# Mutating a minibinder against a DUF4388 domain

The target is a DUF4388 domain-containing protein from Gammaproteobacteria: MPDTYQPFRNYRELLTLVSTLCEEGRTGSLFVISETNSLARIVIVAGNIIHFEYRLKKGSDAIPLFREIENGSFDFKDGKVISHKPAPLPATETVLAQLGGKPVKPAAQAPAAGAGSGATRRASTAEALEQIEQQLVDVLGPMGALVWEEHLERAGGADADLDLRQLIKDVATEIDDPEKAIGFRNRLLQGLG

The starting binder is a helical miniprotein of 92 residues: NKAEKLLKDIEELAKYLSKYFPGEKEKELEKAVNKAISKIKDDFKKLKILFLKLKDVIKEIRRENRGGRRDKKYSIEELYEYLIEEIKIIAQ

This is the structural model for those sequences.
Amino acid sequence: MPDTYQPFRNYRELLTLVSTLCEEGRTGSLFVISETNSLARIVIVAGNIIHFEYRLKKGSDAIPLFREIENGSFDFKDGKVISHKPAPLPATETVLAQLGGKPVKPAAQAPAAGAGSGATRRASTAEALEQIEQQLVDVLGPMGALVWEEHLERAGGADADLDLRQLIKDVATEIDDPEKAIGFRNRLLQGLG
Amino acid sequence: NKAEKLLKDIEELAKYLSKYFPGEKEKELEKAVNKAISKIKDDFKKLKILFLKLKDVIKEIRRENRGGRRDKKYSIEELYEYLIEEIKIIAQ
Repeated sequence: MPDTYQPFRNYRELLTLVSTLCEEGRTGSLFVISETNSLARIVIVAGNIIHFEYRLKKGSDAIPLFREIENGSFDFKDGKVISHKPAPLPATETVLAQLGGKPVKPAAQAPAAGAGSGATRRASTAEALEQIEQQLVDVLGPMGALVWEEHLERAGGADADLDLRQLIKDVATEIDDPEKAIGFRNRLLQGLG
Repeated sequence: NKAEKLLKDIEELAKYLSKYFPGEKEKELEKAVNKAISKIKDDFKKLKILFLKLKDVIKEIRRENRGGRRDKKYSIEELYEYLIEEIKIIAQ
């Protein structure tokens, strides 16, 4: 049975879609894949949002993350709701308002810029980070990218003043096979010079 | 080519993740994923959804296992039940 996801070009189109489903009194499940390949699921019964989930956050906690979606695709499956325990949500009107009908309090606008001057080597560091990730994926498969993301996040992100040699050593501990771990370390440490 | 790689990646993530679930749940998860794959193998977007769900659950389990958790959100049983239900939804 083919499922067809339809594109949306910006968050406003996504919000309009959700609002329209509610206004029309629809019943079903809305699946959204964001531009970051993250999944949202919104369950609507007779126009009422009874479940709202994005990136494992549920209810109101998911709303700030959902509002960050810039584009993606969606699929609305009309009909009987297949639902496990729906999380408590405020009234649908409140959910829609929080999704950006009217900004309530855009209080904190944290700049996304790096805080320090330690980012001066970003171009060459970015190439090294990319190579470490690739070598880790070569050894661990899809787990390599996940492991890398975790370790990079804990080190402060790509914008931080990173110790690449220490990062390589740290991610190597995720490799269960000692011979593969040693090979990984040697290949990457040689590449650093 | 991309679909084949994604299928392989899904199977590898499912295998990795299943090791965290006790008893028969280990085999049940792998079986549920394989059954879902057989139903959605021609739907790249559904395959991507399945991959992302597996990835998100793995990330949460790894966060819990590293210790230093300040804000535990889910038990292993809750993550298992969540994932099984999502697999069924994706495959319906």

The site includes target strands carrying F31, I33, L39 and R41, a helical stretch from L140 to R154, and loops near the N-terminus and from K80 to P88. Structures, and every verdict on whether a mutation helps or hinders binding, come from computation rather than experiment. Each mutant is compared with its parent, the best design up to that point.

## 1. Y82F and E86R

Both mutations lie in binder helix 4. The starting design cannot be placed reliably on the target, so neither old residue has known partners. The mutant ranks worse and is dropped. Its placement is just as uncertain, leaving no contacts to explain why.

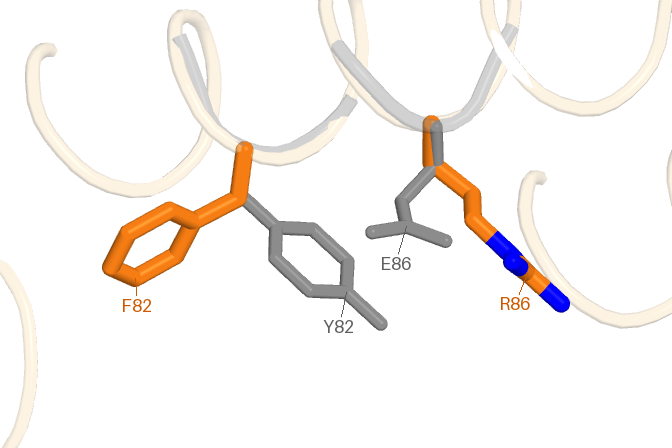
Y82F and E86R, old binder overlaid on the new pose, with no target residue near enough to draw; close-ups show old side chains gray, new ones orange and target residues blue. These views use one predicted model apiece and draw its polar contacts as dashes; the discussion ignores those that don't recur across predictions.

## 2. Y16F, E60L and E85Y

These mutations remove a hydroxyl from helix 1 and a negative charge each from helices 3 and 4, all without assignable contacts. The set is predicted to be neutral and is not kept. The added hydrophobicity does not settle the binding mode.

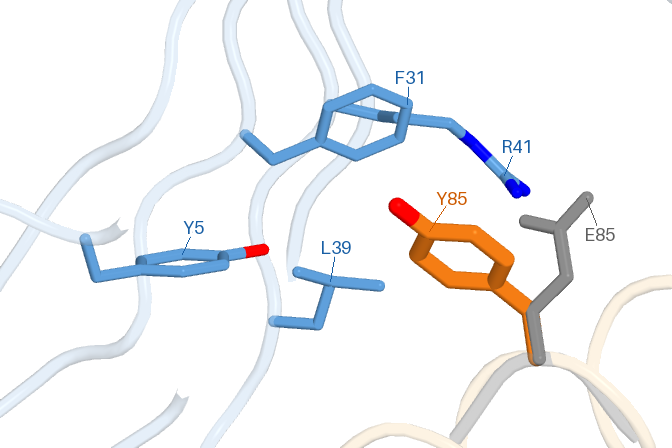
E85Y, old binder overlaid on the new pose, with target Y5, F31, L39 and R41.

## 3. F44Y

Binder F44, in helix 3 and with no defined partner, gains a hydroxyl. Predicted affinity is essentially unchanged, and the parent stays. The complex remains too uncertain to interpret.

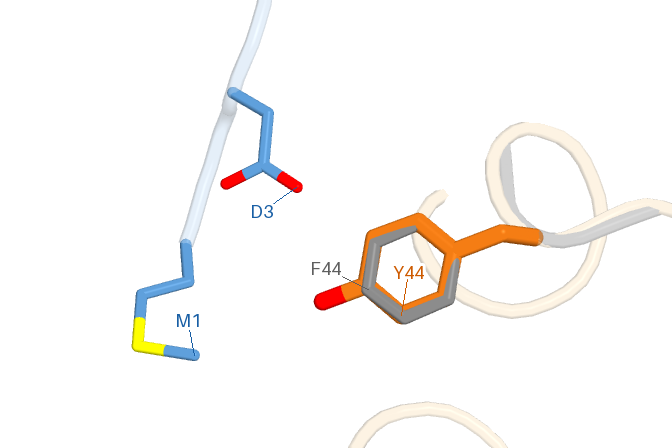
F44Y, old binder overlaid on the new pose, with target M1 and D3.

## 4. L13Q and I89R

Two aliphatic residues, in helices 1 and 4 of the still unplaced parent, become polar. The pair is predicted to be deleterious and is discarded. Lost hydrophobic packing is a plausible cause, but there is no dependable structure to check.

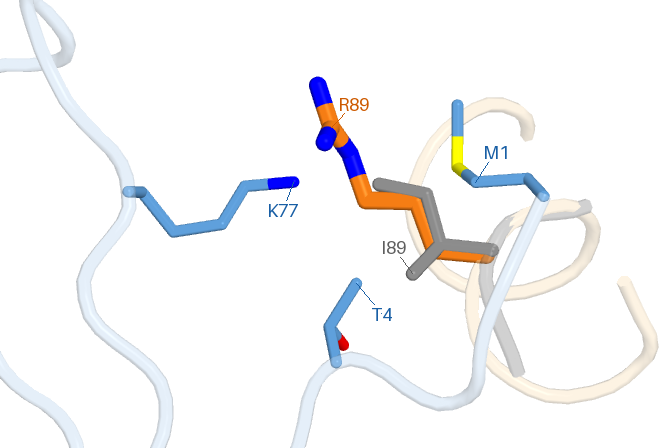
I89R, old binder overlaid on the new pose, with target M1, T4 and K77.

## 5. K53M, K59R and I89Y

Two lysines in helix 3 and an isoleucine in helix 4 change, again with no known partners. The mutant ranks better and becomes the parent.

Now there is a credible complex. Binder R59 forms a salt bridge with target E149 and hydrogen bonds to S38 and the T36 backbone. Binder Y89 lies against target R41, I82 and S83, while M53 makes no consistent contact. The branched guanidinium and broad ring may help fix the orientation, though their contributions cannot be separated.

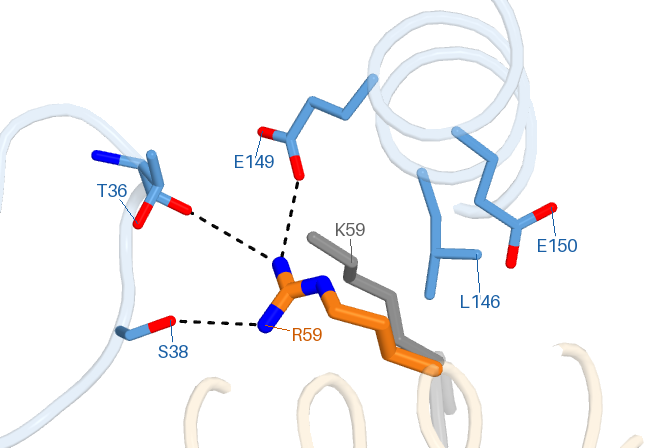
K59R with target T36, S38, L146, E149 and E150.

## 6. E12S and E85Y

Binder E12, in helix 1, rests on target P142, and binder E85, in helix 4, pairs with target K85. Replacing them is predicted to impair binding, so the parent stays. The placement becomes uncertain again. Serine offers proline less surface and tyrosine cannot form the salt bridge; either loss could contribute.

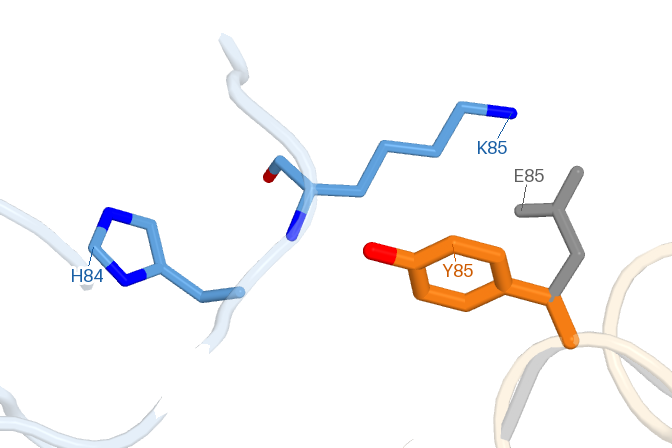
E85Y, mutant overlaid on the parent's pose, with target H84 and K85.

## 7. E12R and L13H

Both old residues in helix 1 touch target P142, and binder L13 also reaches M143. The mutant ranks far worse and is dropped. It has no well-defined binding mode. A polar histidine probably suits this nonpolar patch poorly, but the neighboring charge reversal could also be responsible.

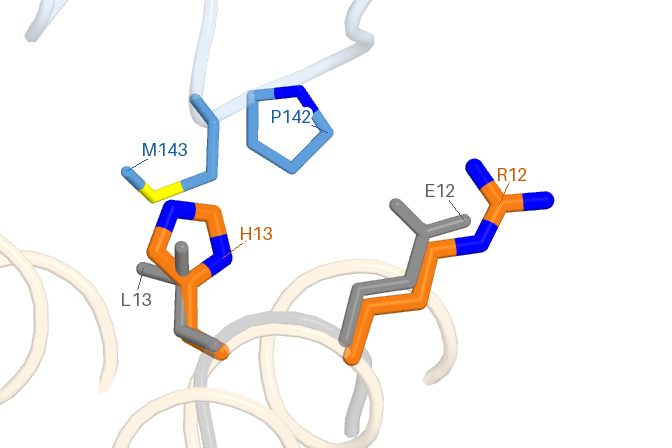
E12R and L13H, mutant overlaid on the parent's pose, with target P142 and M143.

## 8. E85F and E86D

Binder E85 pairs with target K85, while binder E86 bridges to target R41 and K58 and sits near the acidic E53. The mutations are predicted to be tolerated, without a gain, and are not kept.

The binder repositions, with its F85 against target I82 and its D86 still paired with R41. The salt bridge from position 85 seems dispensable, at least when the ring finds other packing.

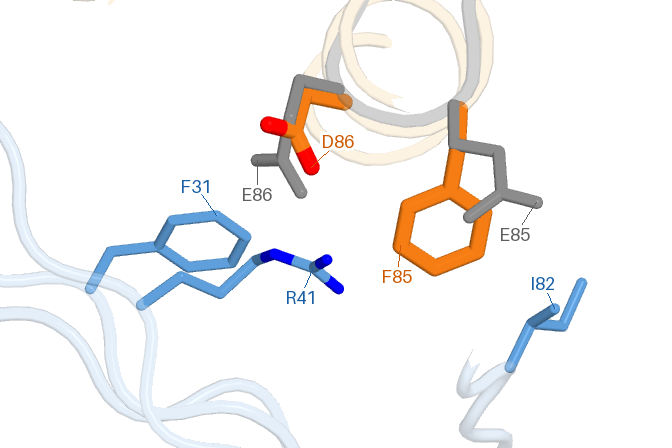
E85F and E86D, old binder overlaid on the new pose, with target F31, R41 and I82.

## 9. E86D

Here the binder glutamate that bridges target R41 and K58 is shortened on its own. It ranks level with the parent, which stays. In a somewhat altered pose, binder D86 keeps R41, touches target I82 and leaves both K58 and E53. Losing an attraction and a repulsion together may roughly balance.

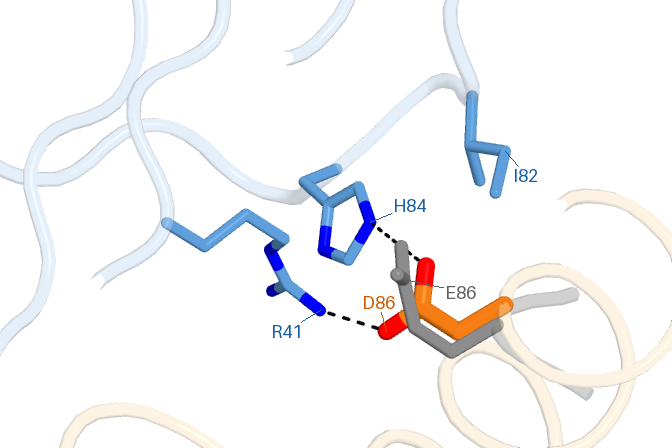
E86D, old binder overlaid on the new pose, with target R41, I82 and H84.

## 10. K45F and I49V

In helix 3, binder K45 touches target Y5 and pairs with D75, but also lies against the positive K77. Binder I49 contacts target F31 and L39. Predicted affinity rises sharply, and this mutant becomes the parent.

The binder resettles with its F45 among target Y5, F31, I33, S73, F74 and D75, and its V49 against F31, I33 and L39. Binder K48 gains a hydrogen bond to target N37, while R59 loses its bond to S38. Burying a ring on this largely hydrophobic surface, and removing the repulsion, probably outweighs the lost salt bridge. Valine's share is unknown.

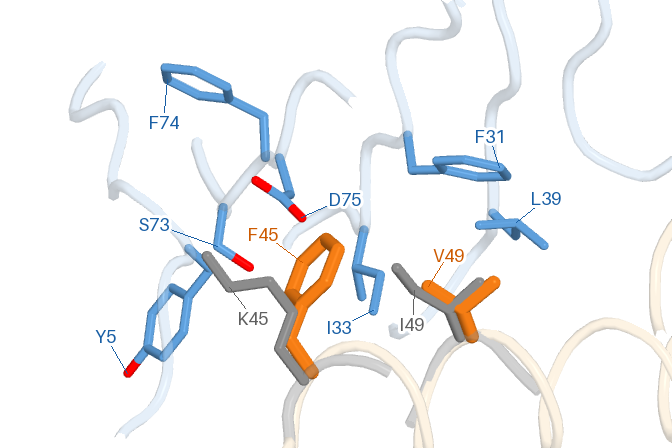
K45F and I49V, old binder overlaid on the new pose, with target Y5, F31, I33, L39, S73, F74 and D75.

## 11. L13I and Y89R

Binder L13 covers target P142 and M143. Binder Y89 now nestles among target S29, F31, K77, K80, V81 and I82, hydrogen bonding to S29 and the K80 backbone. The pair is predicted to be severely damaging and is discarded.

Binder I13 keeps both partners, whereas R89 only grazes target S83 and H84. That points to the lost tyrosine as the likelier cause; a cation may also be unwelcome beside the target's lysines.

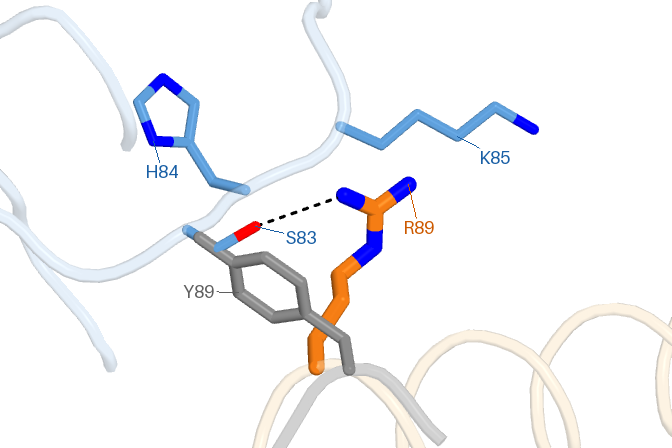
Y89R, old binder overlaid on the new pose, with target S83, H84 and K85.

## 12. K48R

Binder K48, in helix 3, lies across target I33 and hydrogen bonds to N37. Arginine is predicted to be beneficial and is carried forward. It keeps the same partners, and binder I90 newly reaches target F31. The flat guanidinium may fit a little more snugly, but the contacts say little about why.

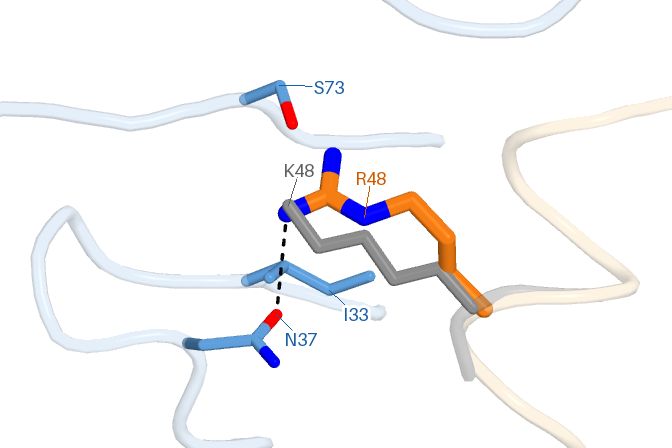
K48R with target I33, N37 and S73.

## 13. D43N and Q92S

Binder D43, in the loop before helix 3, hydrogen bonds to target T4, and the terminal Q92 makes a backbone hydrogen bond with target K77. The pair is predicted to be neutral and is not adopted. Binder N43 only brushes target D3 and T4, while S92 preserves the backbone bond. Neither original side chain appears critical.

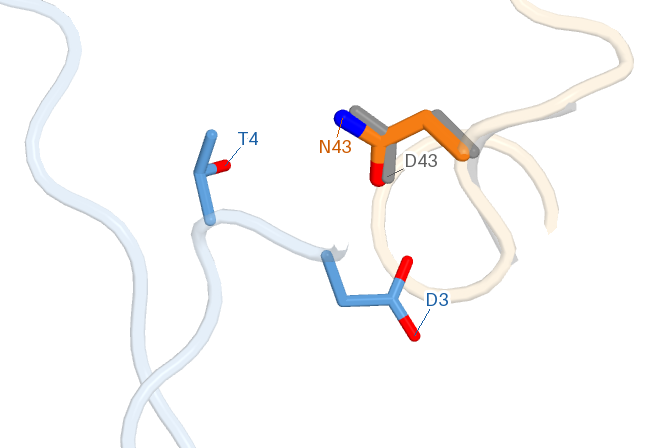
D43N with target D3 and T4.

## 14. F44Y and K55A

In helix 3, binder F44 has no persistent partner, while K55 touches target L146 and pairs with E149. The mutations are predicted to improve binding, and both pass into the parent.

Binder Y44 makes a backbone hydrogen bond with target D3, and A55 retains L146. Binder R59, R66 and K73 gain contacts with target L56, E150 and K85, respectively. Alanine may let the helix seat more closely. F44Y alone was neutral, but in an unplaced parent, so the credit remains unresolved.

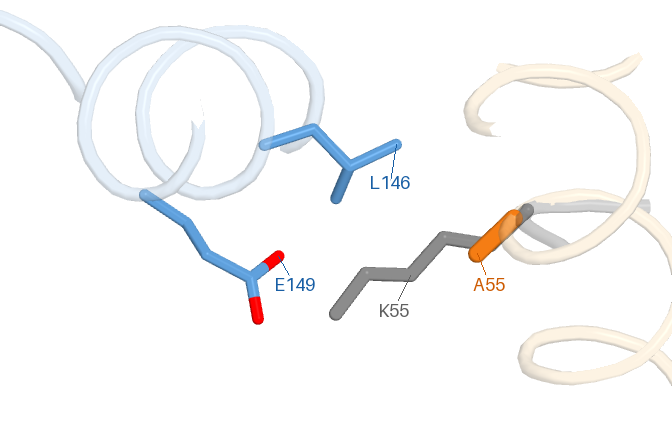
K55A with target L146 and E149.

## 15. L13K and Y82D

Binder L13 sits on target P142 and M143, and binder Y82, in helix 4, leans on target H84. Predicted affinity falls, and the parent stays.

Binder K13 finds no lasting partner, and D82 scarcely reaches target H84. Binder D9, E12 and Y16 also lose their hold on the proline and methionine, suggesting that a charge at position 13 loosens helix 1 from that patch.

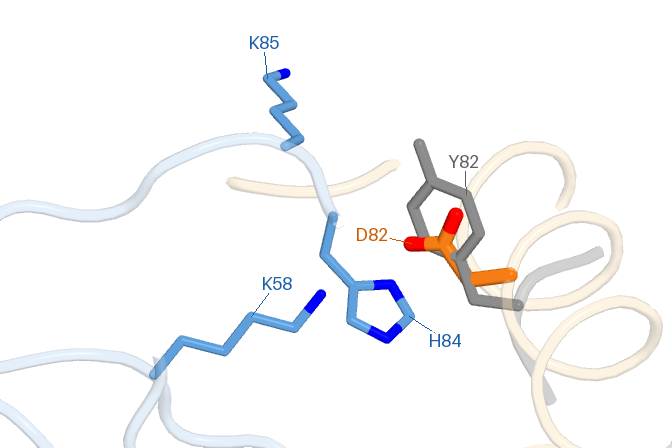
Y82D with target K58, H84 and K85.

## 16. R63K and Y82D

Binder R63, in helix 3, only skims target L56 and E153, while Y82 contacts target H84. This mutant ranks about the same and is not kept.

Binder K63 is disengaged, but D82 touches target H84 and forms a salt bridge with K58. Aspartate can evidently be accommodated here, which makes L13K the stronger suspect in the previous mutant.

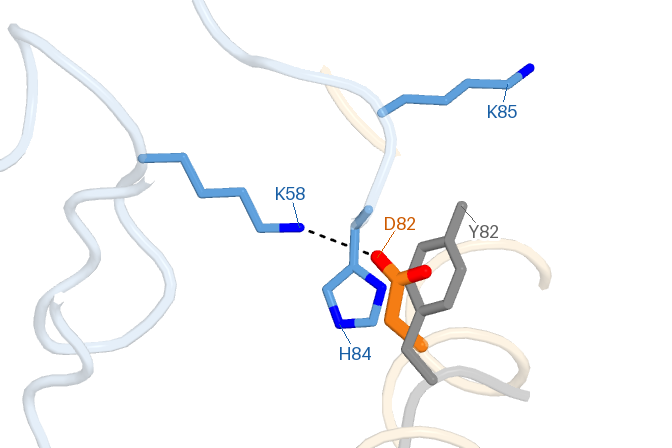
Y82D with target K58, H84 and K85.

## 17. D9A, E12Y and Y82R

Binder D9 and E12 both rest on target P142, and Y82 on target H84. The combination is predicted to be deleterious and is dropped.

Binder A9 keeps the proline, and Y12 covers target P142 and M143 and hydrogen bonds to the L140 backbone, but binder L13 and F51 lose P142. Binder R82 retains target H84 and pairs with E53, yet sits near the positive R41 and K58. Displaced packing or repulsion could outweigh the new bonds.

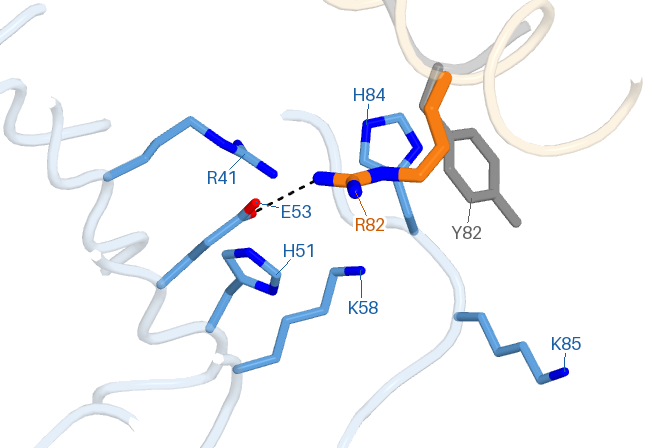
Y82R with target R41, H51, E53, K58, H84 and K85.

## 18. F45V

Binder F45 contacts target Y5, F31, I33, S73, F74 and D75. With valine there, predicted affinity falls steeply, and the parent is retained.

The binder moves, leaving its V45 against target F31, K77 and K80, and binder R48 loses I33 and N37. This single mutation suggests that hydrophobicity is not enough at position 45: the side chain also needs the size to fill the site.

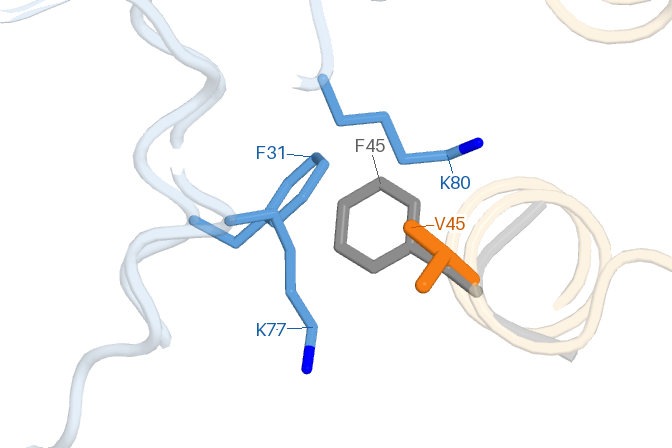
F45V, old binder overlaid on the new pose, with target F31, K77 and K80.

## The final design and what the target wants

The best design overall is mutant 14: NKAEKLLKDIEELAKYLSKYFPGEKEKELEKAVNKAISKIKDDYFKLRVLFLMLADVIREIRRENRGGRRDKKYSIEELYEYLIEEIKYIAQ

It carries F44Y, K45F, K48R, I49V, K53M, K55A, K59R and I89Y, ranks far better than the start, and has a confidently modelled interface.

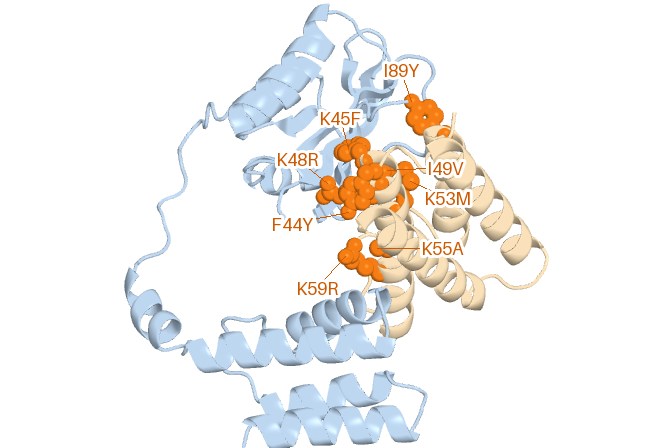
The final complex, target pale blue and binder pale orange, with side chains that differ from the start as orange spheres.

The predictions favor aromatic anchors on either side of target F31. Binder position 45 wants a large ring, the best-supported requirement, and position 89 suits a tyrosine that combines packing with hydrogen bonds. Binder V49, L52, M53 and I90 extend the nonpolar cover over target F31, I33 and L39, with arginine preferred to lysine at position 48.

At target P142, M143 and L146, the predictions favor nonpolar contact from binder L13, Y16, F51, A55 and I58. Around the edge, complementary charges seem to suit: binder R59, R62 and R66 face target E149, E150 and E174, while an acid at position 86 meets target R41 and binder E78 meets target K85.

The predictions argue most clearly against shrinking binder position 45. They also discourage polar residues at 13 and arginine at 82 or 89, although these were only tried in combination. An extra salt bridge or hydrogen bond is not expected to make up for disturbed hydrophobic packing.